Designing an antibody Fv against an Actinomycetes ester cyclase

Target, ester cyclase from Actinomycetes: MNTTAPALTSAAWVEEFFRHVDAHDFEWVEAALTPDCVIDASGFKETGAEVVVLWMAGFFAAFPDLRHRPYRVISGTDEVAALVQVTGTHTEDLGFPDGAFLPPTGASMDVELAEFWRFEGDRVAEYKVIYDQAGFLAQLGVGV

Starting Fv, with each chain numbered sequentially: VH: QVQLQESGPGLVKPSQTLSLTCSFSGFSLKHTNLTMGWIRQPSGKGLEWLAYITNEDSTNYNPSLKSRLTISKDTSKNQVSLKITSVTAADTAVYFCARIFNLIVFYWGQGTLVTVSS VL: DIQMTQSTSSLSASVGDRVTITCRASQRISNKLAWYQQKPGKAVKLLIYYADRLYSGVPSRFSGSGSGTDYTLTISSLQQEDFATYFCQQSYDPQLTFGQGTKLEIK

The two are predicted to dock like this:
Amino acid sequence: MNTTAPALTSAAWVEEFFRHVDAHDFEWVEAALTPDCVIDASGFKETGAEVVVLWMAGFFAAFPDLRHRPYRVISGTDEVAALVQVTGTHTEDLGFPDGAFLPPTGASMDVELAEFWRFEGDRVAEYKVIYDQAGFLAQLGVGV
Amino acid sequence: QVQLQESGPGLVKPSQTLSLTCSFSGFSLKHTNLTMGWIRQPSGKGLEWLAYITNEDSTNYNPSLKSRLTISKDTSKNQVSLKITSVTAADTAVYFCARIFNLIVFYWGQGTLVTVSS
Amino acid sequence: DIQMTQSTSSLSASVGDRVTITCRASQRISNKLAWYQQKPGKAVKLLIYYADRLYSGVPSRFSGSGSGTDYTLTISSLQQEDFATYFCQQSYDPQLTFGQGTKLEIK
Repeated sequence: MNTTAPALTSAAWVEEFFRHVDAHDFEWVEAALTPDCVIDASGFKETGAEVVVLWMAGFFAAFPDLRHRPYRVISGTDEVAALVQVTGTHTEDLGFPDGAFLPPTGASMDVELAEFWRFEGDRVAEYKVIYDQAGFLAQLGVGV
Repeated sequence: QVQLQESGPGLVKPSQTLSLTCSFSGFSLKHTNLTMGWIRQPSGKGLEWLAYITNEDSTNYNPSLKSRLTISKDTSKNQVSLKITSVTAADTAVYFCARIFNLIVFYWGQGTLVTVSS
Repeated sequence: DIQMTQSTSSLSASVGDRVTITCRASQRISNKLAWYQQKPGKAVKLLIYYADRLYSGVPSRFSGSGSGTDYTLTISSLQQEDFATYFCQQSYDPQLTFGQGTKLEIK
């Protein structure tokens, strides 16, 4: 038995992860990932723990009150998955990869995510996020 | 670990086309949704952004140089390239390949010196 | 385009000093400001983004502040390795622009 894997693939770990994310404790978040962590967030694909943090920081820059509520956690051997309810208010510019941005709309958003963490040792090596991007943008009044 | 390496001619004669290539390892353009760009620094001077290209092939160029610049990528070779036509001595600079996210340059290559001289 | 101005081109200081470097944008940039460190023979490094957020691996003696058009990089206790040139950059408009740089030299 891997002596650290069950604690890392648990609901308690997922709750701790989002406690740090919502507190903007990006040093903790970066340390929880392998240096070469692969993120795949519904078309955003990158390698590097530092890029995951930049990606998160972009959302918090646009939605300073962003909150993650994980539920329905499913544990595997080296992997944990969760459904996550995410809420926030769009009060600052939201950036896109091409350099464009969406000015603040004042809209509230409430989006459900599916998130997956695969561990190598005590750190996340793969981070996958799936969400309805069209629904998210529609809540902000974009692209519908 | 991600590494960016610029490759260029070193010396180019005036009026010719300068071609630069950025090669990288530790990730693949085929699987990466990121913006890559080029920035230059003439000797003893400040930094000047030249161009960037997104994963979806959207390009953006410095307006003052736009007519002379072409940025492109080759996902099969993990490369991003920049061409500058009709070079002059003013194009003498260190050229940096860059990784860009939300207009933040979060990773820079080591740079390659290009001298335009007859 | 958005012009970025660093009014001080060179600054002398000693190890242990508190140092501030300033940057002014020609318009408001919604705190979309980054700071970079450049040393001869070394890659340029990101230090601060979104005006006050510390990038991965950057020592906590570096901090950023400011709003609107006026921004500051602070080194709280200067170390030998901090002697370098520092550039600001606005990350607000797709036409990226940089300040001219401030060279921090040993006194």

All structures and binding outcomes here are predictions from modeled target–antibody complexes, not measurements.

1. What does light-chain p.Tyr49Gly/p.Arg53Asp do? Prediction: Predicted affinity decreases sharply, and the starting design is kept. Light-chain Tyr49 originally rests against target Leu54 and Ala57, while light-chain Arg53 hydrogen-bonds to target His24 and lies against Phe26. The candidate cannot be placed reliably, so its new contacts are unknown. Removing the ring, reversing the charge or both could be responsible.

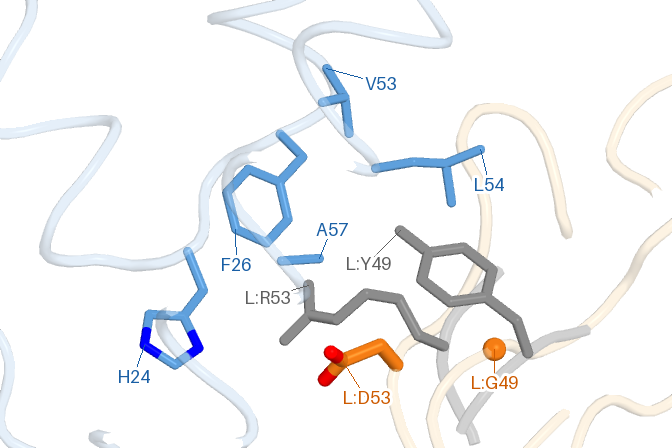
Light-chain p.Tyr49Gly/p.Arg53Asp near target His24, Phe26, Leu54 and Ala57, with old side chains gray, new ones orange and target residues blue. Each close-up shows one of several predicted models, with close polar atoms joined by dashes; the text follows the consensus of the predictions, so the two can differ.

2. How does light-chain p.Tyr55Arg/p.Ser56His fare? Prediction: The calculation strongly disfavors it. The original tyrosine sits against target Glu50 and Leu54, and the serine hydrogen-bonds to target Glu30. Arginine might seem suited to this acidic neighborhood, but no dependable binding arrangement emerges, and both swaps are dropped.

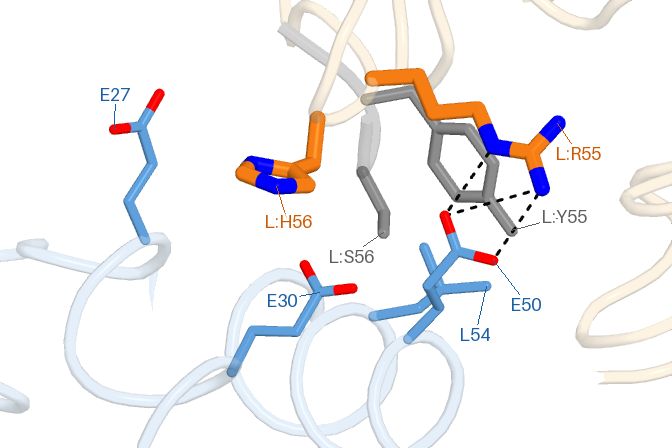
Light-chain p.Tyr55Arg/p.Ser56His with target Glu30, Glu50 and Leu54.

3. What follows from heavy-chain p.Phe101Ile/p.Asn102Ile? Prediction: A large decrease in predicted affinity rules it out. In this CDR-H3 loop, the phenylalanine nestles against target Phe44, Leu54 and Trp55, while the asparagine only grazes the target. The new complex is uncertain. Two isoleucines, each branched close to the backbone, may fit the loop poorly, though neither can be blamed alone.

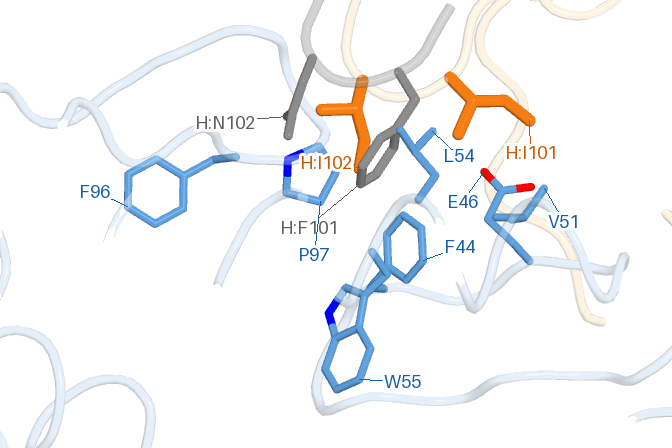
Heavy-chain p.Phe101Ile/p.Asn102Ile with target Phe44, Leu54, Trp55 and Phe96.

4. What is the effect of heavy-chain p.Gly26Tyr? Prediction: It is heavily disfavored by the calculation and set aside. The glycine only brushes target Thr47, and the candidate has no trustworthy placement, so contacts do not explain the loss. CDR-H1 may need a backbone shape that glycine adopts easily.

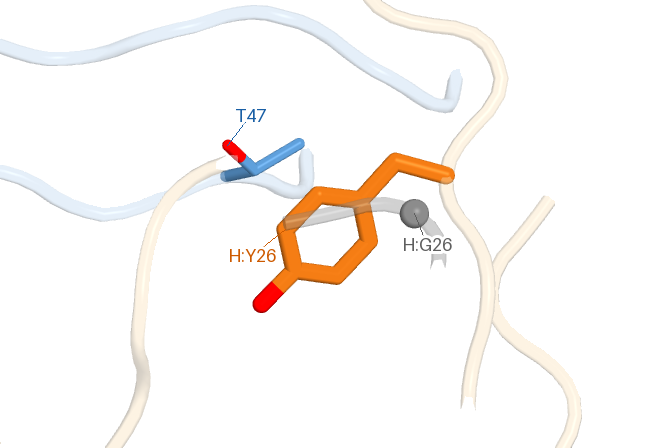
Heavy-chain p.Gly26Tyr beside target Thr47.

5. What about heavy-chain p.Tyr52Leu with light-chain p.Tyr55Asn? Prediction: Predicted affinity decreases, so both tyrosines stay. The heavy-chain ring skims target Asp98 and Gly99, and the light-chain ring leans on target Glu50 and Leu54. Neither replacement keeps a consistent contact, which suggests that the smaller side chains fall short of the surface.

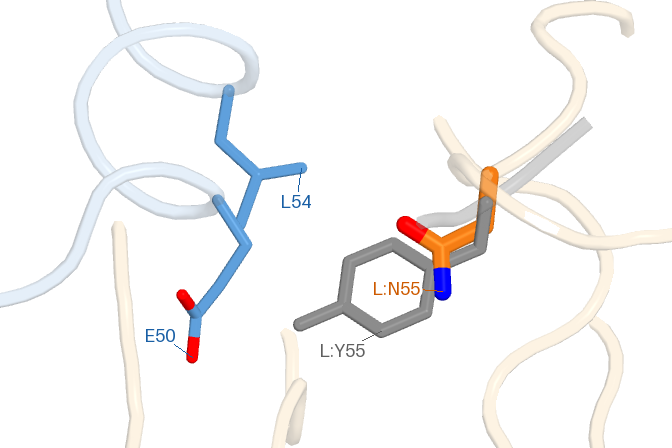
Light-chain p.Tyr55Asn with target Glu50 and Leu54.

6. How does light-chain p.Tyr50Leu/p.Tyr55Asn compare with the best design so far? Prediction: It is strongly disfavored by the calculation and discarded. Light-chain Tyr50 covers target Ala57, Gly58 and Ala61, a helical stretch whose small residues leave room for a flat ring. Losing that ring along with the one against target Glu50 and Leu54 plausibly costs too much packing, although the candidate's own contacts are unresolved.

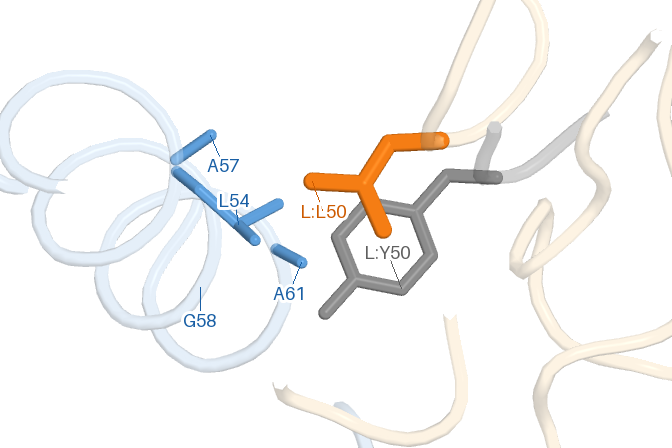
Light-chain p.Tyr50Leu with target Ala57, Gly58 and Ala61.

7. What happens with light-chain p.Ser56Ala? Prediction: Predicted affinity decreases steeply, and serine is retained. Alanine lacks the hydroxyl that lets serine's side chain hydrogen-bond, and the candidate finds no reliable position. As this swap comes alone, the original hydrogen bond to target Glu30 appears important.

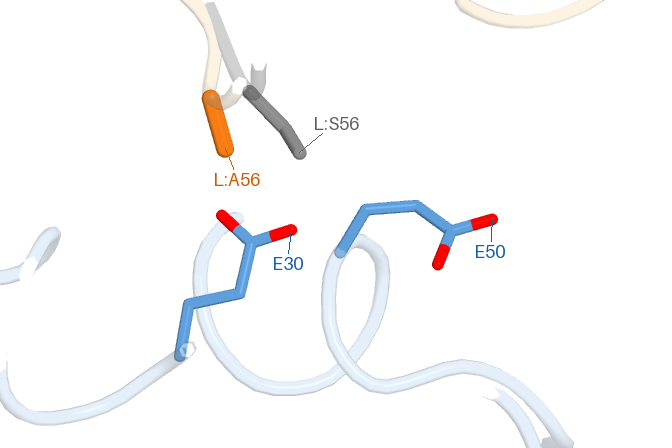
Light-chain p.Ser56Ala laid onto the earlier design's pose, near target Glu30 and Glu50.

8. What does heavy-chain p.Phe101Trp/p.Asn102Glu bring? Prediction: The calculation disfavors it by a wide margin, and it goes no further. Its binding geometry is uncertain. Tryptophan may be too bulky where phenylalanine meets target Phe44, Leu54 and Trp55, or glutamate's charge may be unwelcome near target Phe96 and Pro97.

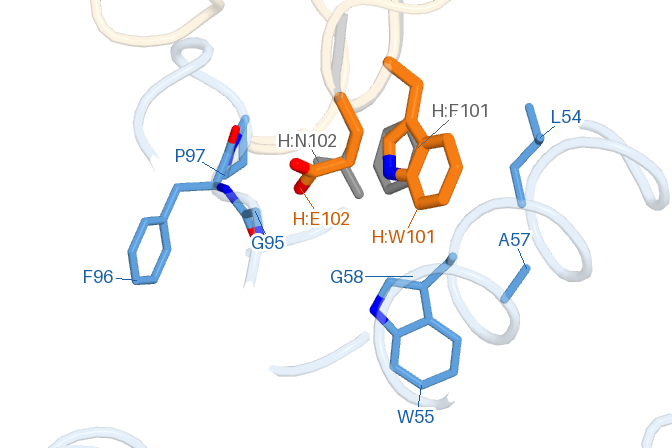
Heavy-chain p.Phe101Trp/p.Asn102Glu laid onto the earlier design's pose, near target Leu54, Trp55, Phe96 and Pro97.

9. How does the calculation respond to heavy-chain p.Thr54Lys? Prediction: Predicted affinity is essentially unchanged, and the swap is not adopted. Threonine and lysine both make only glancing contact with target Pro97 and Asp98. Putting a positive charge near that aspartate does not, in this case, produce a salt bridge.

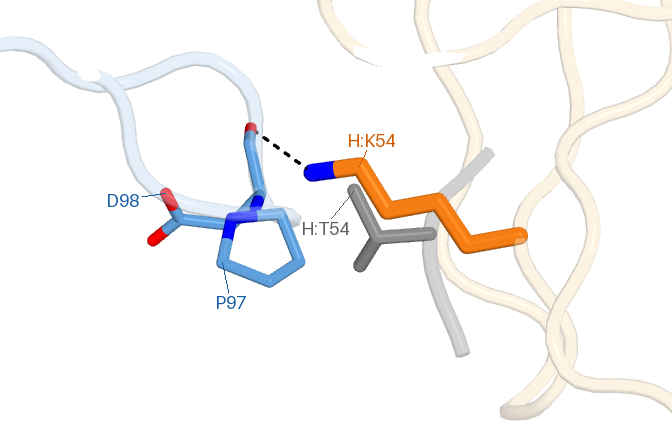
Heavy-chain p.Thr54Lys beside target Pro97 and Asp98.

10. What comes of heavy-chain p.Asn33Leu/p.Asn102Phe? Prediction: Predicted affinity decreases greatly, so both asparagines remain. Heavy-chain Asn33 hydrogen-bonds to the backbone of target Gly43, rests on Phe44 and pairs backbone to backbone with Lys45. Leucine's side chain cannot hydrogen-bond, and phenylalanine may crowd a spot where heavy-chain Asn102 makes only light contact. Either could explain why no convincing complex forms.

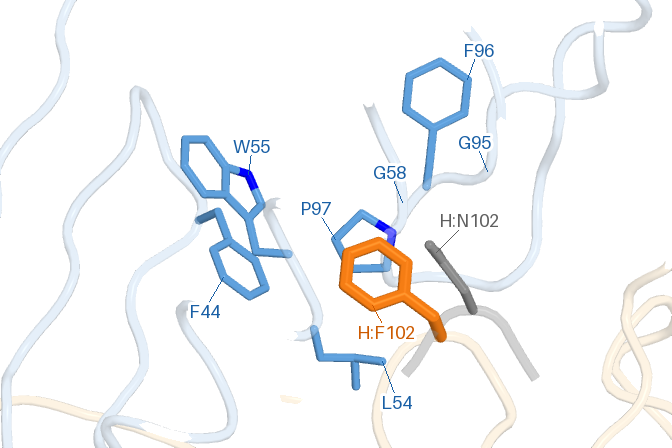
Heavy-chain p.Asn102Phe with target Trp55, Gly58, Phe96 and Pro97.

11. Where does heavy-chain p.Gly26Tyr/p.Phe106Tyr land? Prediction: It is strongly disfavored by the calculation and left behind. Heavy-chain Phe106 lies against target Val51 and Leu54, a nonpolar surface that may not suit an added hydroxyl. However, the new contacts are unknown, and p.Gly26Tyr was already very costly alone, so this says little about the second swap.

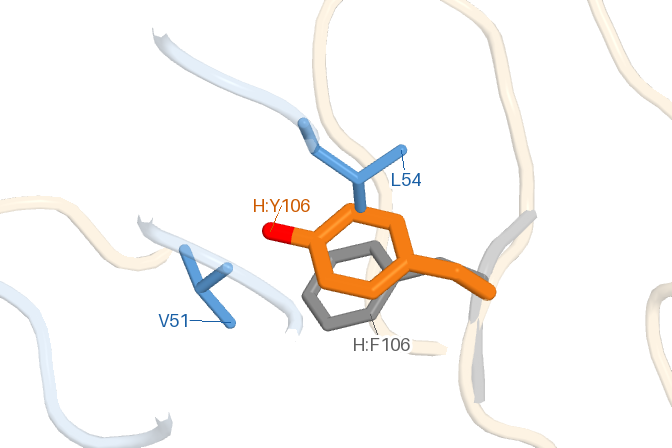
Heavy-chain p.Phe106Tyr laid onto the earlier design's pose, near target Val51 and Leu54.

12. What about heavy-chain p.Arg99Asn with light-chain p.Tyr49Trp? Prediction: A large decrease in predicted affinity leaves the starting Fv as the best design so far. Neutral asparagine cannot reproduce the arginine's salt bridge with target Glu46, and tryptophan needs more room than tyrosine against target Leu54 and Ala57. The modeled complex is unreliable, and the two effects cannot be separated.

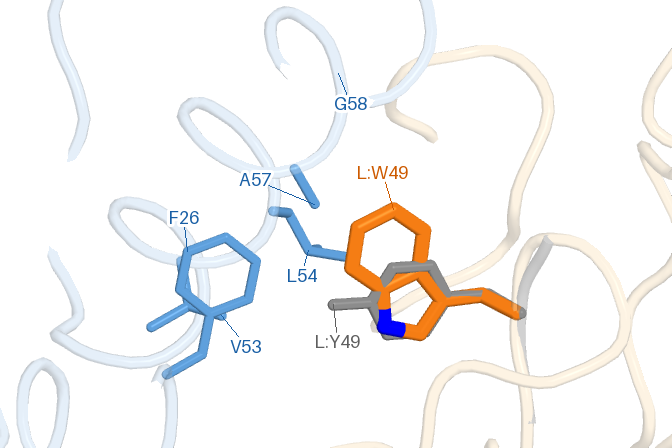
Light-chain p.Tyr49Trp laid onto the earlier design's pose, near target Phe26, Leu54 and Ala57.

13. What does light-chain p.Lys32Arg do? Prediction: Predicted affinity increases sharply, making this the best design so far. Lysine only skims target Ala61 and Asp93, whereas arginine settles against Asp93 and hydrogen-bonds to its backbone. The charge is the same, so the gain probably reflects arginine's longer reach and its flat head bearing several hydrogen-bond donors. Elsewhere, heavy-chain Thr32 gains a hydrogen bond to target Glu46.

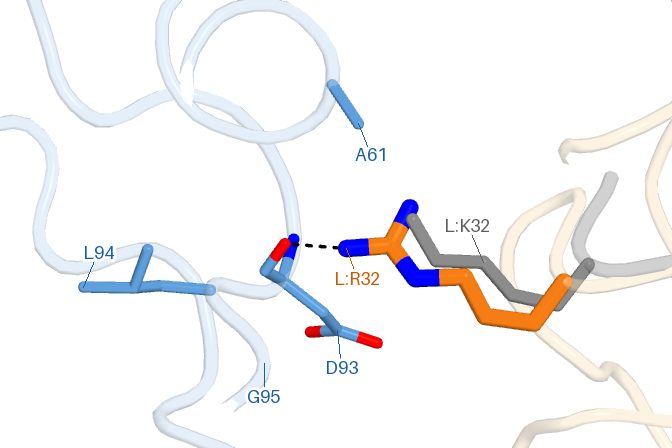
Light-chain p.Lys32Arg with target Ala61 and Asp93.

14. On that background, how does light-chain p.Arg28Asn/p.Pro94Arg fare? Prediction: The calculation favors it, and both swaps carry forward. Where proline just brushes target Gly99, the new arginine forms a salt bridge with target Asp98, hydrogen-bonds to its backbone and lies along Gly99 and Ala100. Light-chain position 28 has no lasting contact before or after, so the new arginine is the likelier contributor, though it is not tested alone. Heavy-chain Tyr52 also gains a hydrogen bond to the target Asp98 backbone, and light-chain Arg32 moves against target Ala61. In exchange, light-chain Ser30 loses a hydrogen bond to target Asp93, and light-chain Tyr92 eases off target Phe101.

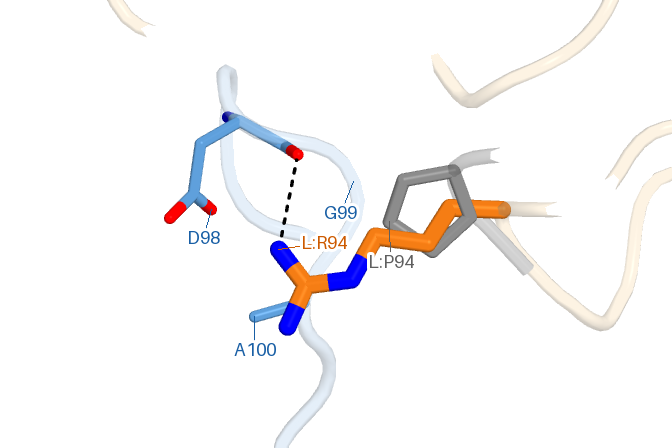
Light-chain p.Pro94Arg with target Asp98, Gly99 and Ala100.

15. What happens when heavy-chain p.Tyr52Gly joins light-chain p.Tyr92Ile? Prediction: Predicted affinity holds about level, and neither swap is kept. Glycine gives up the tyrosine's packing and hydrogen bond at target Asp98. Meanwhile, isoleucine sits more firmly on target Phe101 than its predecessor, heavy-chain Leu103 joins it there, and heavy-chain Asn33 gains a hydrogen bond to the target Lys45 backbone. The gains and losses may simply cancel.

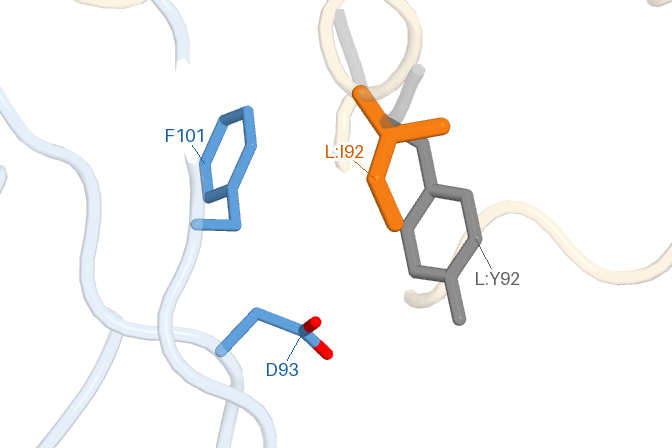
Light-chain p.Tyr92Ile with target Asp93 and Phe101.

16. What is the effect of heavy-chain p.His31Asn/p.Phe101Met? Prediction: Predicted affinity increases, and the pair is adopted. Methionine meets the same target residues as phenylalanine: Phe44, Leu54 and Trp55. Histidine grazes target Lys45 and Glu46, asparagine grazes only Lys45, and light-chain Tyr55 loses its packing against target Leu54. These contacts do not explain the gain, and neither swap can take sole credit. Flexible methionine may fit the patch better than phenylalanine, isoleucine or tryptophan, but the last two were tried only alongside changes to heavy-chain Asn102.

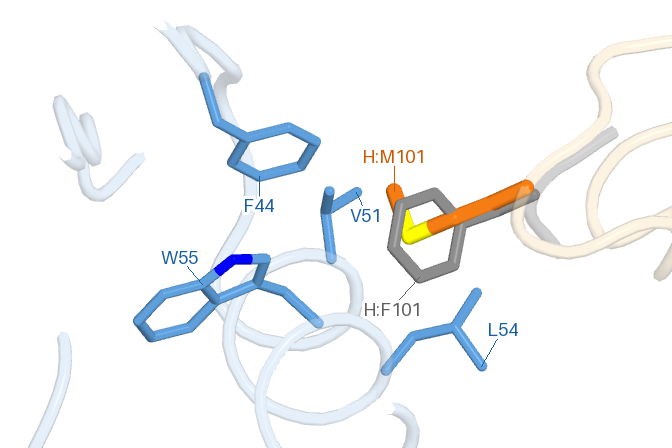
Heavy-chain p.Phe101Met with target Phe44, Val51, Leu54 and Trp55.

The best design overall is candidate 16, with far higher predicted affinity than the start. It carries heavy-chain p.His31Asn/p.Phe101Met and light-chain p.Arg28Asn/p.Lys32Arg/p.Pro94Arg, and its interface is modeled with confidence.

Final Fv: VH: QVQLQESGPGLVKPSQTLSLTCSFSGFSLKNTNLTMGWIRQPSGKGLEWLAYITNEDSTNYNPSLKSRLTISKDTSKNQVSLKITSVTAADTAVYFCARIMNLIVFYWGQGTLVTVSS VL: DIQMTQSTSSLSASVGDRVTITCRASQNISNRLAWYQQKPGKAVKLLIYYADRLYSGVPSRFSGSGSGTDYTLTISSLQQEDFATYFCQQSYDRQLTFGQGTKLEIK

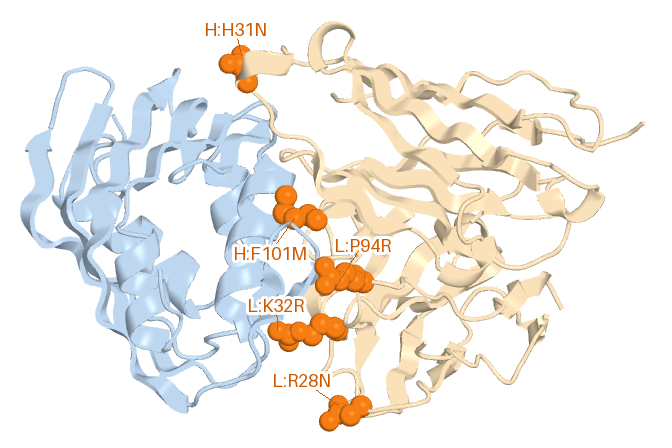
The whole final complex, with the target pale blue, the binder pale orange and side chains that differ from the start as orange spheres.

What does this target want from a binder? The predictions favor nonpolar cover for target Phe44 and the helical face from Leu54 to Ala61, supplied by heavy-chain Met101 and Phe106 and light-chain Tyr49 and Tyr50. Light-chain Tyr55 adds a ring against target Glu50. Around that core, the favored designs keep specific polar partners: heavy-chain Arg99 for target Glu46, heavy-chain Asn33 for the target strand at Lys45, light-chain Arg53 for target His24 and light-chain Ser56 for target Glu30.

The predictions also favor arginines that reach the target's acidic loop residues and bond to their backbone. The clearest case is light-chain Arg32 at target Asp93, followed by light-chain Arg94 at target Asp98. A lysine that merely sits nearby brings no computed benefit.

The clearest swaps to avoid are light-chain p.Ser56Ala and heavy-chain p.Gly26Tyr, each strongly disfavored alone. The calculation also disfavors every candidate that replaces heavy-chain Asn102 or light-chain Tyr49, Tyr50 or Tyr55, although those lessons come from paired swaps and are less certain.